Minibinder variants against a Bacillales effector-binding protein

The surface covered by this two-helix minibinder combined exposed strands, flanking helices and loops, with nonpolar patches lying among charged side chains. It belonged to a bacterial transcription activator effector binding domain-containing protein from Bacillales.

The target sequence: MTFKMIKKEFKLVGLKGSGEYQNFGSEVPLLAKRLLSRSDEIDYQIESEIALFEPKKSDEHKTGNFFVGLIVRGKVNKIPAGMDYLETNNHYITTRGNIMELEKLHENLLNWGTVQGYKRDLDSYIIEIYHPVSEGEEVEIYLPIIA

The starting binder: SKEEQAEIRRKMQVLLAQMEDLKNQFKVLNPQLKVAEEAGDPKAEELRAQIQGLFEEYRDLRDQVVRLHAMLPQ

Folding the sequences together gives this model.
Amino acid sequence: MTFKMIKKEFKLVGLKGSGEYQNFGSEVPLLAKRLLSRSDEIDYQIESEIALFEPKKSDEHKTGNFFVGLIVRGKVNKIPAGMDYLETNNHYITTRGNIMELEKLHENLLNWGTVQGYKRDLDSYIIEIYHPVSEGEEVEIYLPIIA
Amino acid sequence: SKEEQAEIRRKMQVLLAQMEDLKNQFKVLNPQLKVAEEAGDPKAEELRAQIQGLFEEYRDLRDQVVRLHAMLPQ
């Protein structure tokens, strides 16, 4: 399990969603399924699925934005109807590991970042990239920090 | 609240257990598919469909785990 800080740009095409956090458990999977059914409309893609989540700041923070998408490289000539193109470029702390350990990966990354002296940027999206591997799936986590 | 967060984590644990079960099913079917493909056995088509279904179910459960985790405050 490797932790690091990096400045990184992400370019993606996908679908935007917004709603109450308590409903995220049903809404994001439906949006992701819709995205994949239309993936042939995207001229260029990296096979990696990406999700962006507005961090929940407190129990009083009831609604949030999210994106589900595919990482793209190179020039996108046409954005399919109803989809969005998004670029992000931030400083992040990052780690990658088994999706079955998702919460532990987040906790360990946050703790490592605190020890290094980094502060979380709660006004920027959390980023997760999902990688199929031979025995399941790995998640690559990017947590934005204040540079 | 602590109670809401504990409930979210309990739901995540149920989903993670279901994902582990799907991984175990894949481990059983994948060698069968490999043997069928090498032999040119038409059963390979049925096995590919079964494995694709498991993958789709796994992704759905994974998306639910991710969404539940996103409900926890940072």
């Amino acid at each position: 399990m490797t932790f690091k800080m990096i400045k990184k740009e992400f370019k993606l095409v996908g679908l935007k969603g917004s709603g109450e956090y308590q409903n995220f458990g049903s809404e994001v999977p439906l949006l992701a399924k819709r995205l994949l059914s239309r993936s042939d409309e995207i001229d260029y893609q990296i096979e990696s699925e990406i999700a962006l989540f507005e961090p929940k700041k407190s129990d009083e923070h009831k609604t949030g934005n999210f994106f589900v998408g595919l990482i793209v490289r190179g020039k996108v000539n046409k954005i399919p109807a109803g989809m969005d193109y998004l670029e992000t470029n931030n400083h992040y702390i990052t780690t990658r590991g088994n999706i079955m350990e998702l919460e532990k990966l987040h906790e360990n990354l946050l703790n490592w970042g605190t020890v290094q002296g980094y502060k979380r940027d709660l006004d920027s999206y959390i980023i997760e990239i999902y990688h199929p591997v031979s025995e399941g799936e790995e998640v690559e986590i990017y947590l934005p920090i204040i540079a | 609240s602590k109670e809401e967060q504990a409930e979210i984590r309990r739901k995540m644990q149920v989903l993670l257990a279901q994902m582990e079960d799907l991984k175990n099913q894949f481990k059983v079917l994948n060698p069968q598919l490999k043997v069928a493909e090498e032999a040119g056995d038409p059963k390979a088509e049925e096995l590919r469909a079964q494995i694709q279904g498991l993958f789709e179910e796994y992704r759905d459960l994974r998306d639910q785990v991710v969404r539940l985790h996103a409900m926890l405050p940072q």

Every structure and every change in binding here was computed, not measured. Each candidate was built on the current lead, the best design up to that point, and compared with it. Swaps carried forward only when a candidate took the lead.

1. Basically, M19R with P73W pushed predicted binding far downward. The binder's Met19 had rested on target Met100, and its Pro73 on target Ser58. The candidate could not be placed reliably on the target, so I could blame neither the added charge nor the added bulk alone.

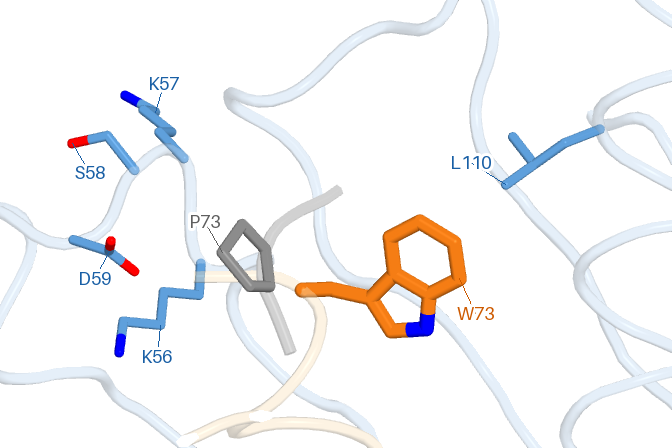
P73W laid onto the earlier design's pose, with the old side chain gray, the new one orange, and target residues including Lys56 to Asp59 blue. Here and below, any dashes link polar atoms that lie close in one sampled model; only those that persist from model to model count as bonds in the text.

2. After M71Q, the binder showed a predicted gain in affinity, and this candidate became the current lead. Like methionine, the binder's Gln71 in helix 2 lay against target Tyr21 and Gln22, but its amide also hydrogen-bonded to the Tyr21 backbone, while its own backbone bonded to target Lys56. Adding polar contacts without giving up packing probably helped.

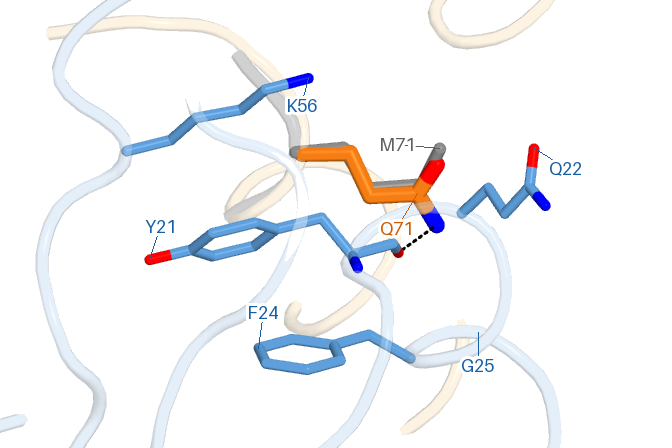
M71Q beside target Tyr21, Gln22 and Lys56.

3. My guess from the prediction was that F55R strengthened binding greatly, and it joined M71Q in the current lead. The binder's Phe55 in helix 2 had leaned on target Pro132. Arginine instead hydrogen-bonded to the backbones of target Val133, Ser134 and Gly136, and binder Asn30 also reached the Ser134 backbone. A long side chain tipped with hydrogen-bond donors seemed well suited to this turn's carbonyls.

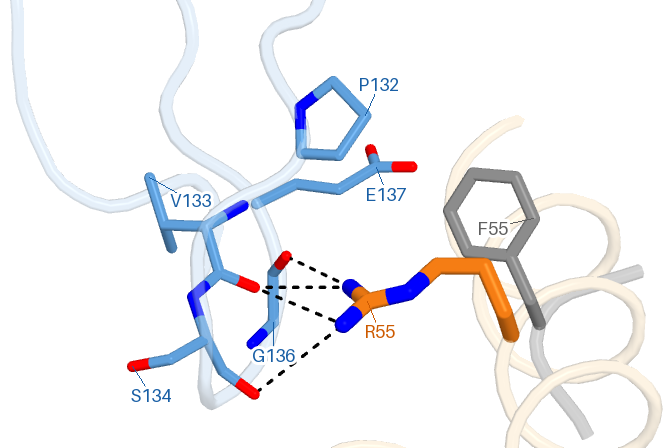
F55R beside target Pro132, Val133, Ser134 and Gly136.

4. Under R55I, the modelled interface became weaker. Isoleucine has no side-chain donors, and it found no lasting contact where arginine had held the target's backbone. Binder Asn30 lost its hydrogen bond too, and a new salt bridge from binder Lys27 to target Glu135 apparently fell short of compensating.

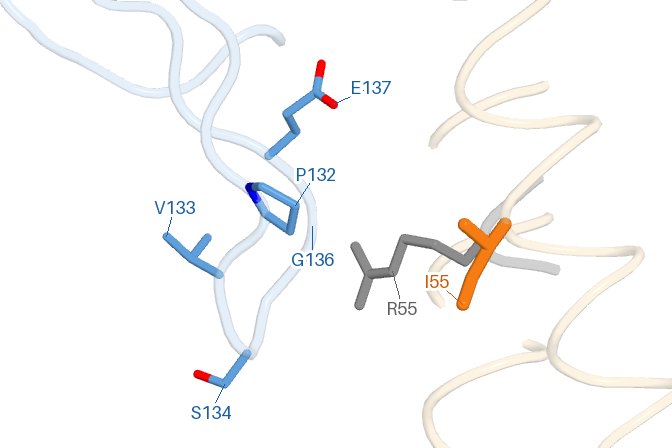
R55I beside target Val133, Ser134 and Gly136.

5. Basically, D63Y moved predicted binding almost nowhere. The binder's Asp63 in helix 2 had touched target Pro29 and sat near the like charge of target Glu49. Tyrosine hydrogen-bonded to that glutamate and spread onto target residues including Val28, Ala32 and Tyr130. Contacts lost at binder Gln71 and Pro73 may have offset this.

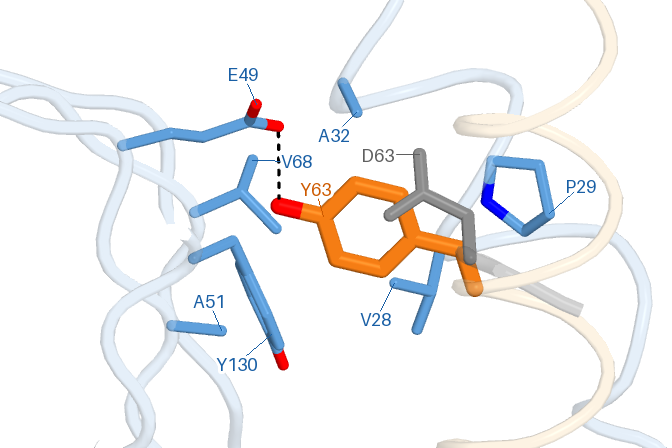
D63Y among target Val28, Pro29, Ala32, Glu49 and Tyr130.

6. After V65F, predicted affinity stayed about level with the current lead. The binder's Val65 in helix 2 had only grazed target Leu102, whereas the larger ring settled against it. Neighbouring binder Val66 came away from target Phe53, perhaps trading one nonpolar contact for another.

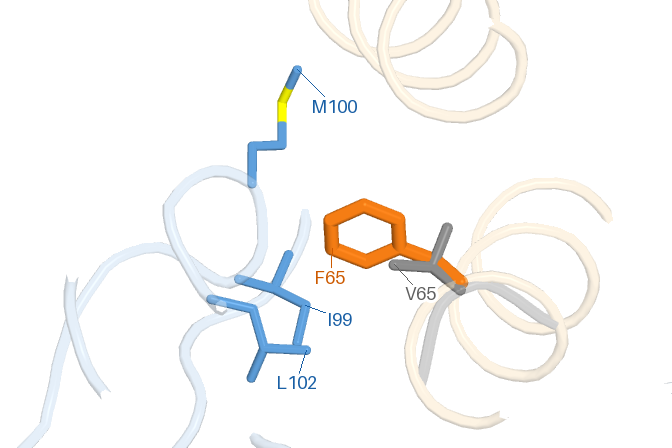
V65F near target Ile99, Met100 and Leu102.

7. My reading of D63K with R67L was that predicted binding hardly changed. The binder's Lys63 replaced a like-charge pairing with a salt bridge to target Glu49, and its Leu67 covered the same target patch as arginine, including Phe24, Val28 and Phe53. The contacts did not explain why better-matched charges brought no gain.

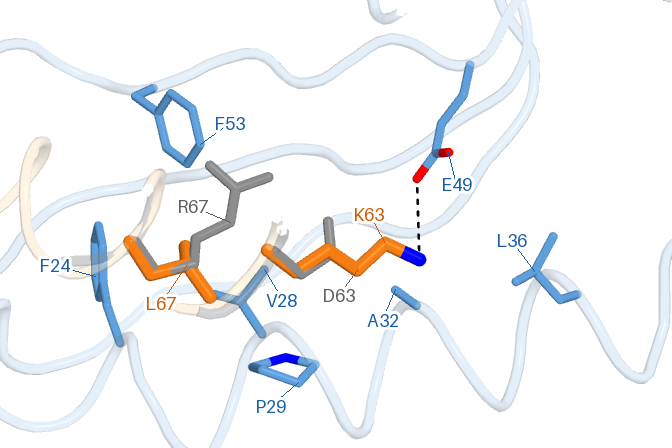
D63K and R67L with target Phe24, Val28, Ala32, Glu49 and Phe53.

8. Under R62D with D63L, the computed interface became far weaker. The binder's Arg62 in helix 2 had formed salt bridges to target Glu49 and Glu137. Aspartate lost both and put a negative charge near Glu137, while binder Leu63 found no stable partner. I suspected the charge reversal, although the swaps were not separated.

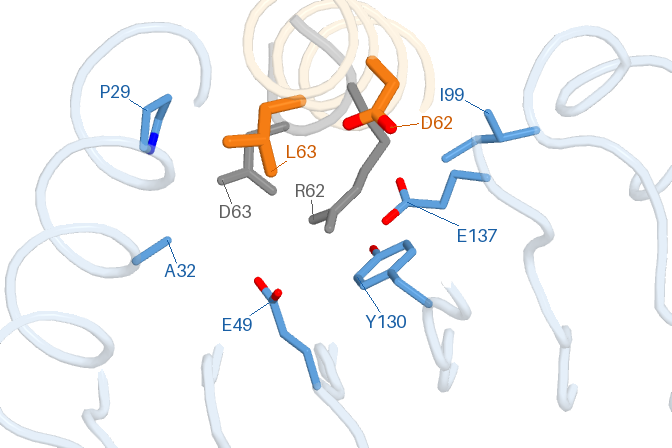
R62D and D63L with target Pro29, Glu49, Ile99 and Glu137.

9. Basically, K23E left predicted binding about where it was. The binder's Lys23 in helix 1 had just brushed target Glu135, while glutamate lay against target Met100 and Gly136. It made no salt bridge there, and the added packing appeared to count for little.

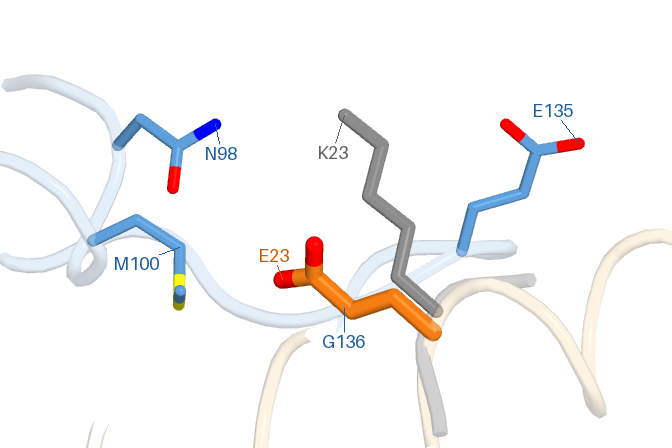
K23E near target Met100, Glu135 and Gly136.

10. After Q5R, the binder showed roughly the same computed affinity as the current lead. Its Gln5, early in helix 1, had scarcely reached target Asp59, and arginine formed a salt bridge with that loop residue. Exposed ion pairs compete with water, which may have limited the benefit.

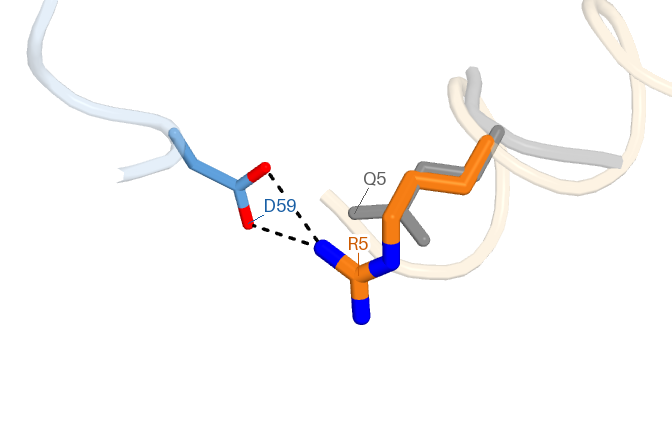
Q5R beside target Asp59.

11. My guess from the model was that S1H with R55T weakened binding. The binder's His1 hydrogen-bonded to target Asp59, as the Ser1 backbone had, but its Thr55 lost arginine's bonds to target Val133, Ser134 and Gly136. Threonine was probably too short to reach them. That fitted the isoleucine result, though S1H could have contributed.

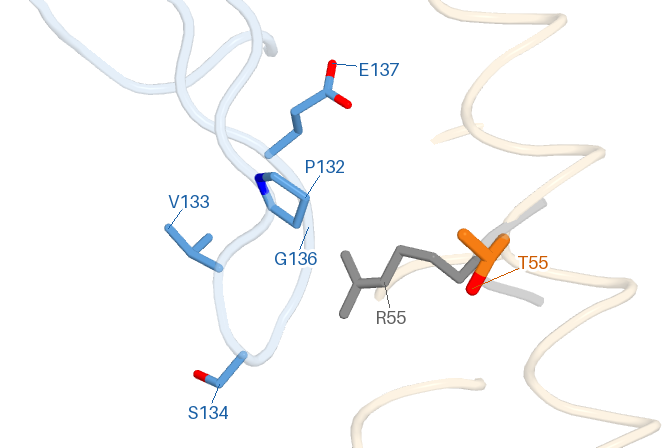
R55T beside target Val133, Ser134 and Gly136.

12. Under Q5E, the predicted interface became neither clearly stronger nor weaker. Glutamine's faint contact gave way to a negative charge beside target Asp59. Since either charge was tolerated, binder position 5 seemed to carry little of the interface.

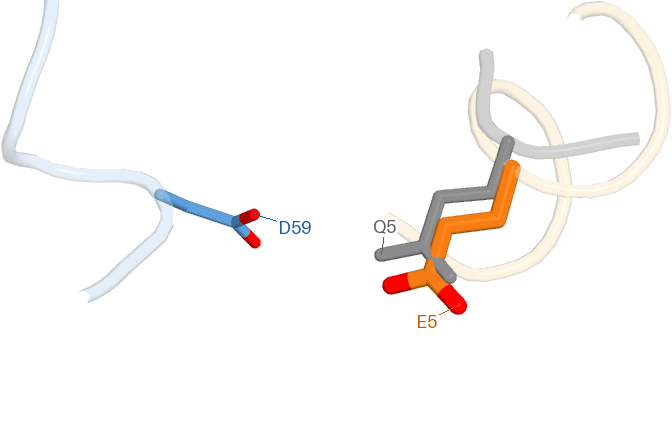
Q5E beside target Asp59.

13. Basically, H69Y pushed modelled binding neither up nor down to speak of. At this helix 2 position of the binder, both rings lay against target Leu102, Glu103 and His106, so tyrosine probably did the same job as histidine.

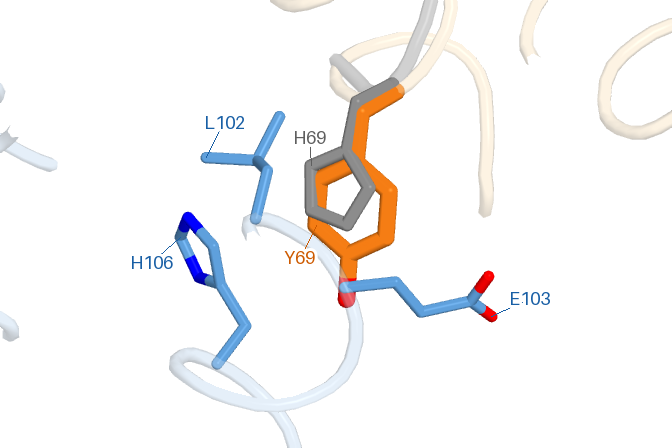
H69Y against target Leu102, Glu103 and His106.

14. After V66Y, the binder showed a large predicted loss in affinity. Its Val66 in helix 2 had nestled against Phe53 and Tyr130 on the target's strands. The candidate yielded no trustworthy bound arrangement, so I could only infer that tyrosine was too large or too polar for that space.

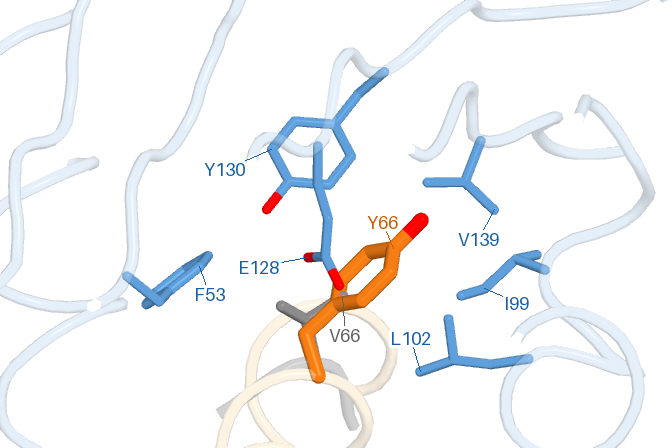
V66Y among target Phe53, Leu102, Glu128 and Tyr130.

15. My reading of K23E with R67G was that predicted binding strengthened, and both swaps entered the current lead. The binder's Glu23 again met target Met100 and Gly136, while its Gly67 gave up most of arginine's packing around target Phe24 and Val28. Binder Asp60, Asp63 and Gln64 gained contacts with target Lys33, Val28 and Pro29, respectively. K23E alone had been neutral, which pointed to glycine or the combination. Removing the side chain perhaps let helix 2 settle closer, as leucine would not have.

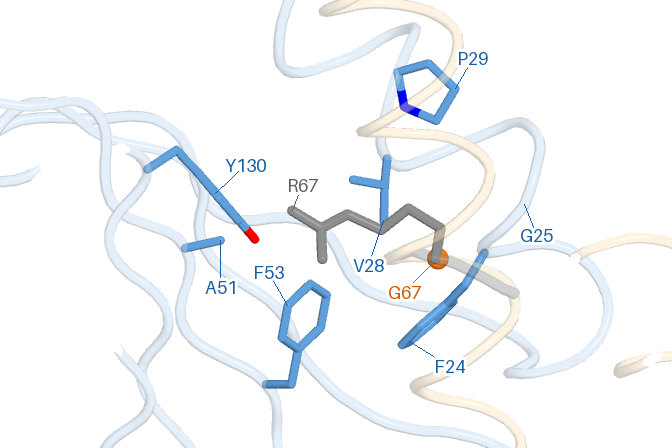
R67G facing target Phe24, Gly25, Val28 and Pro29.

16. Under R62K, the modelled interface stayed about as strong. The binder's Lys62 kept arginine's salt bridges to target Glu49 and Glu137 and its contacts with target Ile99 and Tyr130. A positive charge on a long side chain appeared to be enough.

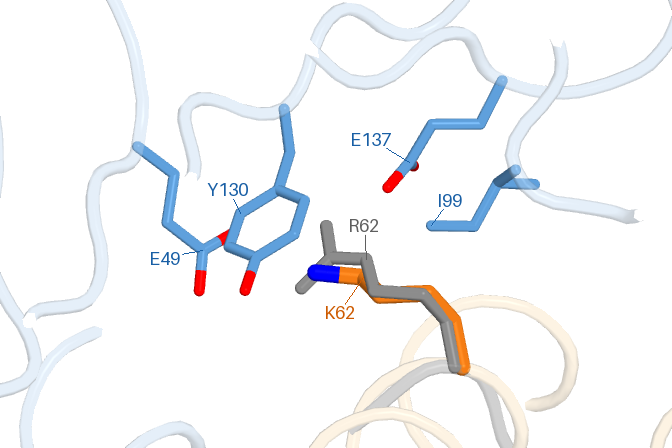
R62K with target Glu49, Ile99, Tyr130 and Glu137.

17. Basically, V66I did little to predicted binding. The binder's Ile66 still met target Phe53 and Tyr130, and exchanged target Leu102 for Val28. The site seemed to have room for one more carbon, though not for tyrosine's ring.

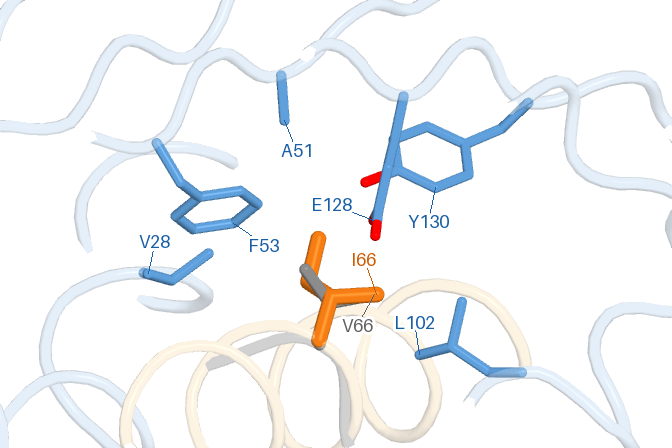
V66I among target Val28, Phe53, Leu102 and Tyr130.

18. After E23R, the binder showed near parity with the current lead in predicted affinity. Its Arg23 stayed on target Met100 and traded packing against target Gly136 for a hydrogen bond to the target's Glu135 backbone. As with K23E alone, the sign of the charge seemed unimportant.

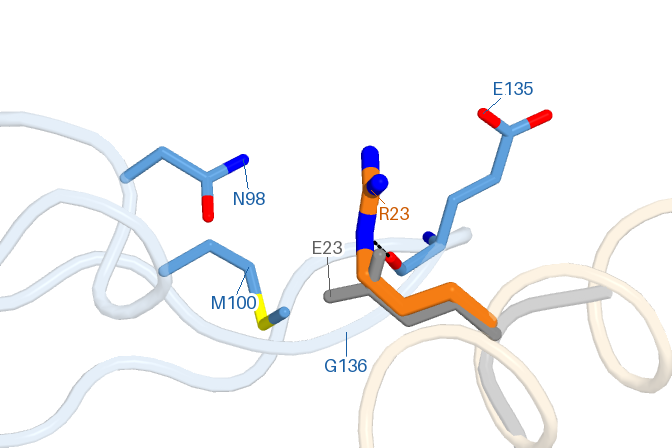
E23R near target Met100, Glu135 and Gly136.

19. My guess from the prediction was that A70I with Q74F left binding essentially unchanged. The binder's Ile70 added target Tyr21 and Phe24 to alanine's contact with Phe53. The binder's terminal Phe74 lay on target His106, Leu110 and Ile126, but lacked glutamine's hydrogen bonds to target Lys56 and Arg120. New packing may have balanced the lost polar contacts.

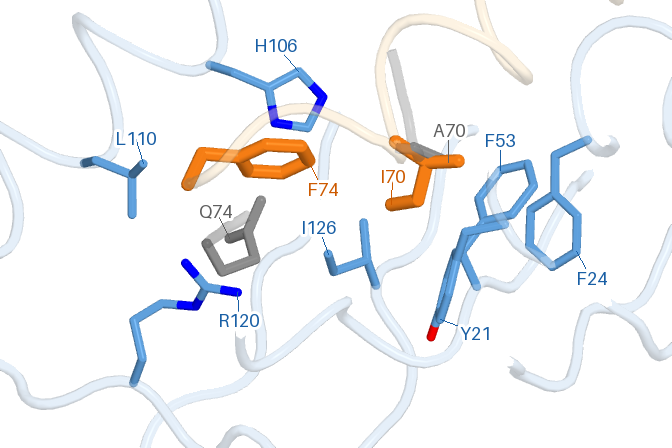
A70I and Q74F with target Tyr21, Phe53, His106, Arg120 and Ile126.

The best design overall was candidate 15, which carried K23E, F55R, R67G and M71Q and was predicted to bind far better than the start, through a confidently modelled interface.

Its sequence: SKEEQAEIRRKMQVLLAQMEDLENQFKVLNPQLKVAEEAGDPKAEELRAQIQGLREEYRDLRDQVVGLHAQLPQ

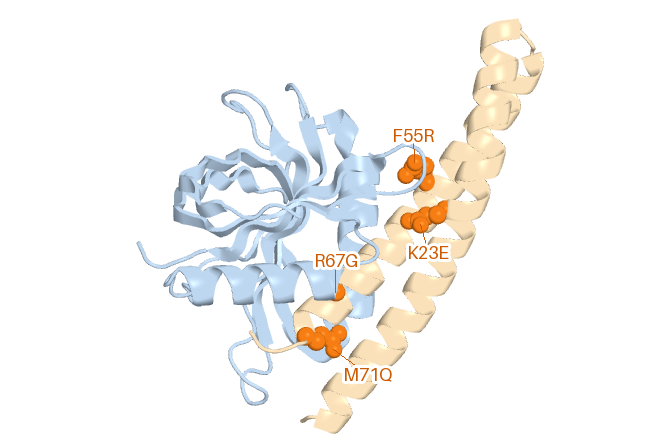
The whole final complex, with the target pale blue, the binder pale orange and the side chains that differ from the start as orange spheres.

So what did this target want from a binder? The predictions favored an interface carried mainly by helix 2, with side chains that hydrogen-bond to the target's backbone: above all Arg55, reaching target Val133, Ser134 and Gly136, and also Gln71, reaching target Tyr21. They favored arginine or lysine at binder position 62, between target Glu49 and Glu137, and valine or isoleucine at 66, against target Phe53 and Tyr130. Glycine was favored at binder position 67, facing a target helix, though it arrived alongside another swap.

Binder positions 5, 23, 65 and 69 tolerated the alternatives tried, as 63 tolerated tyrosine, and extra contacts alone seldom raised predicted affinity. The predictions argued against nonpolar or short side chains at 55, tyrosine at 66, and the pairs R62D with D63L and M19R with P73W.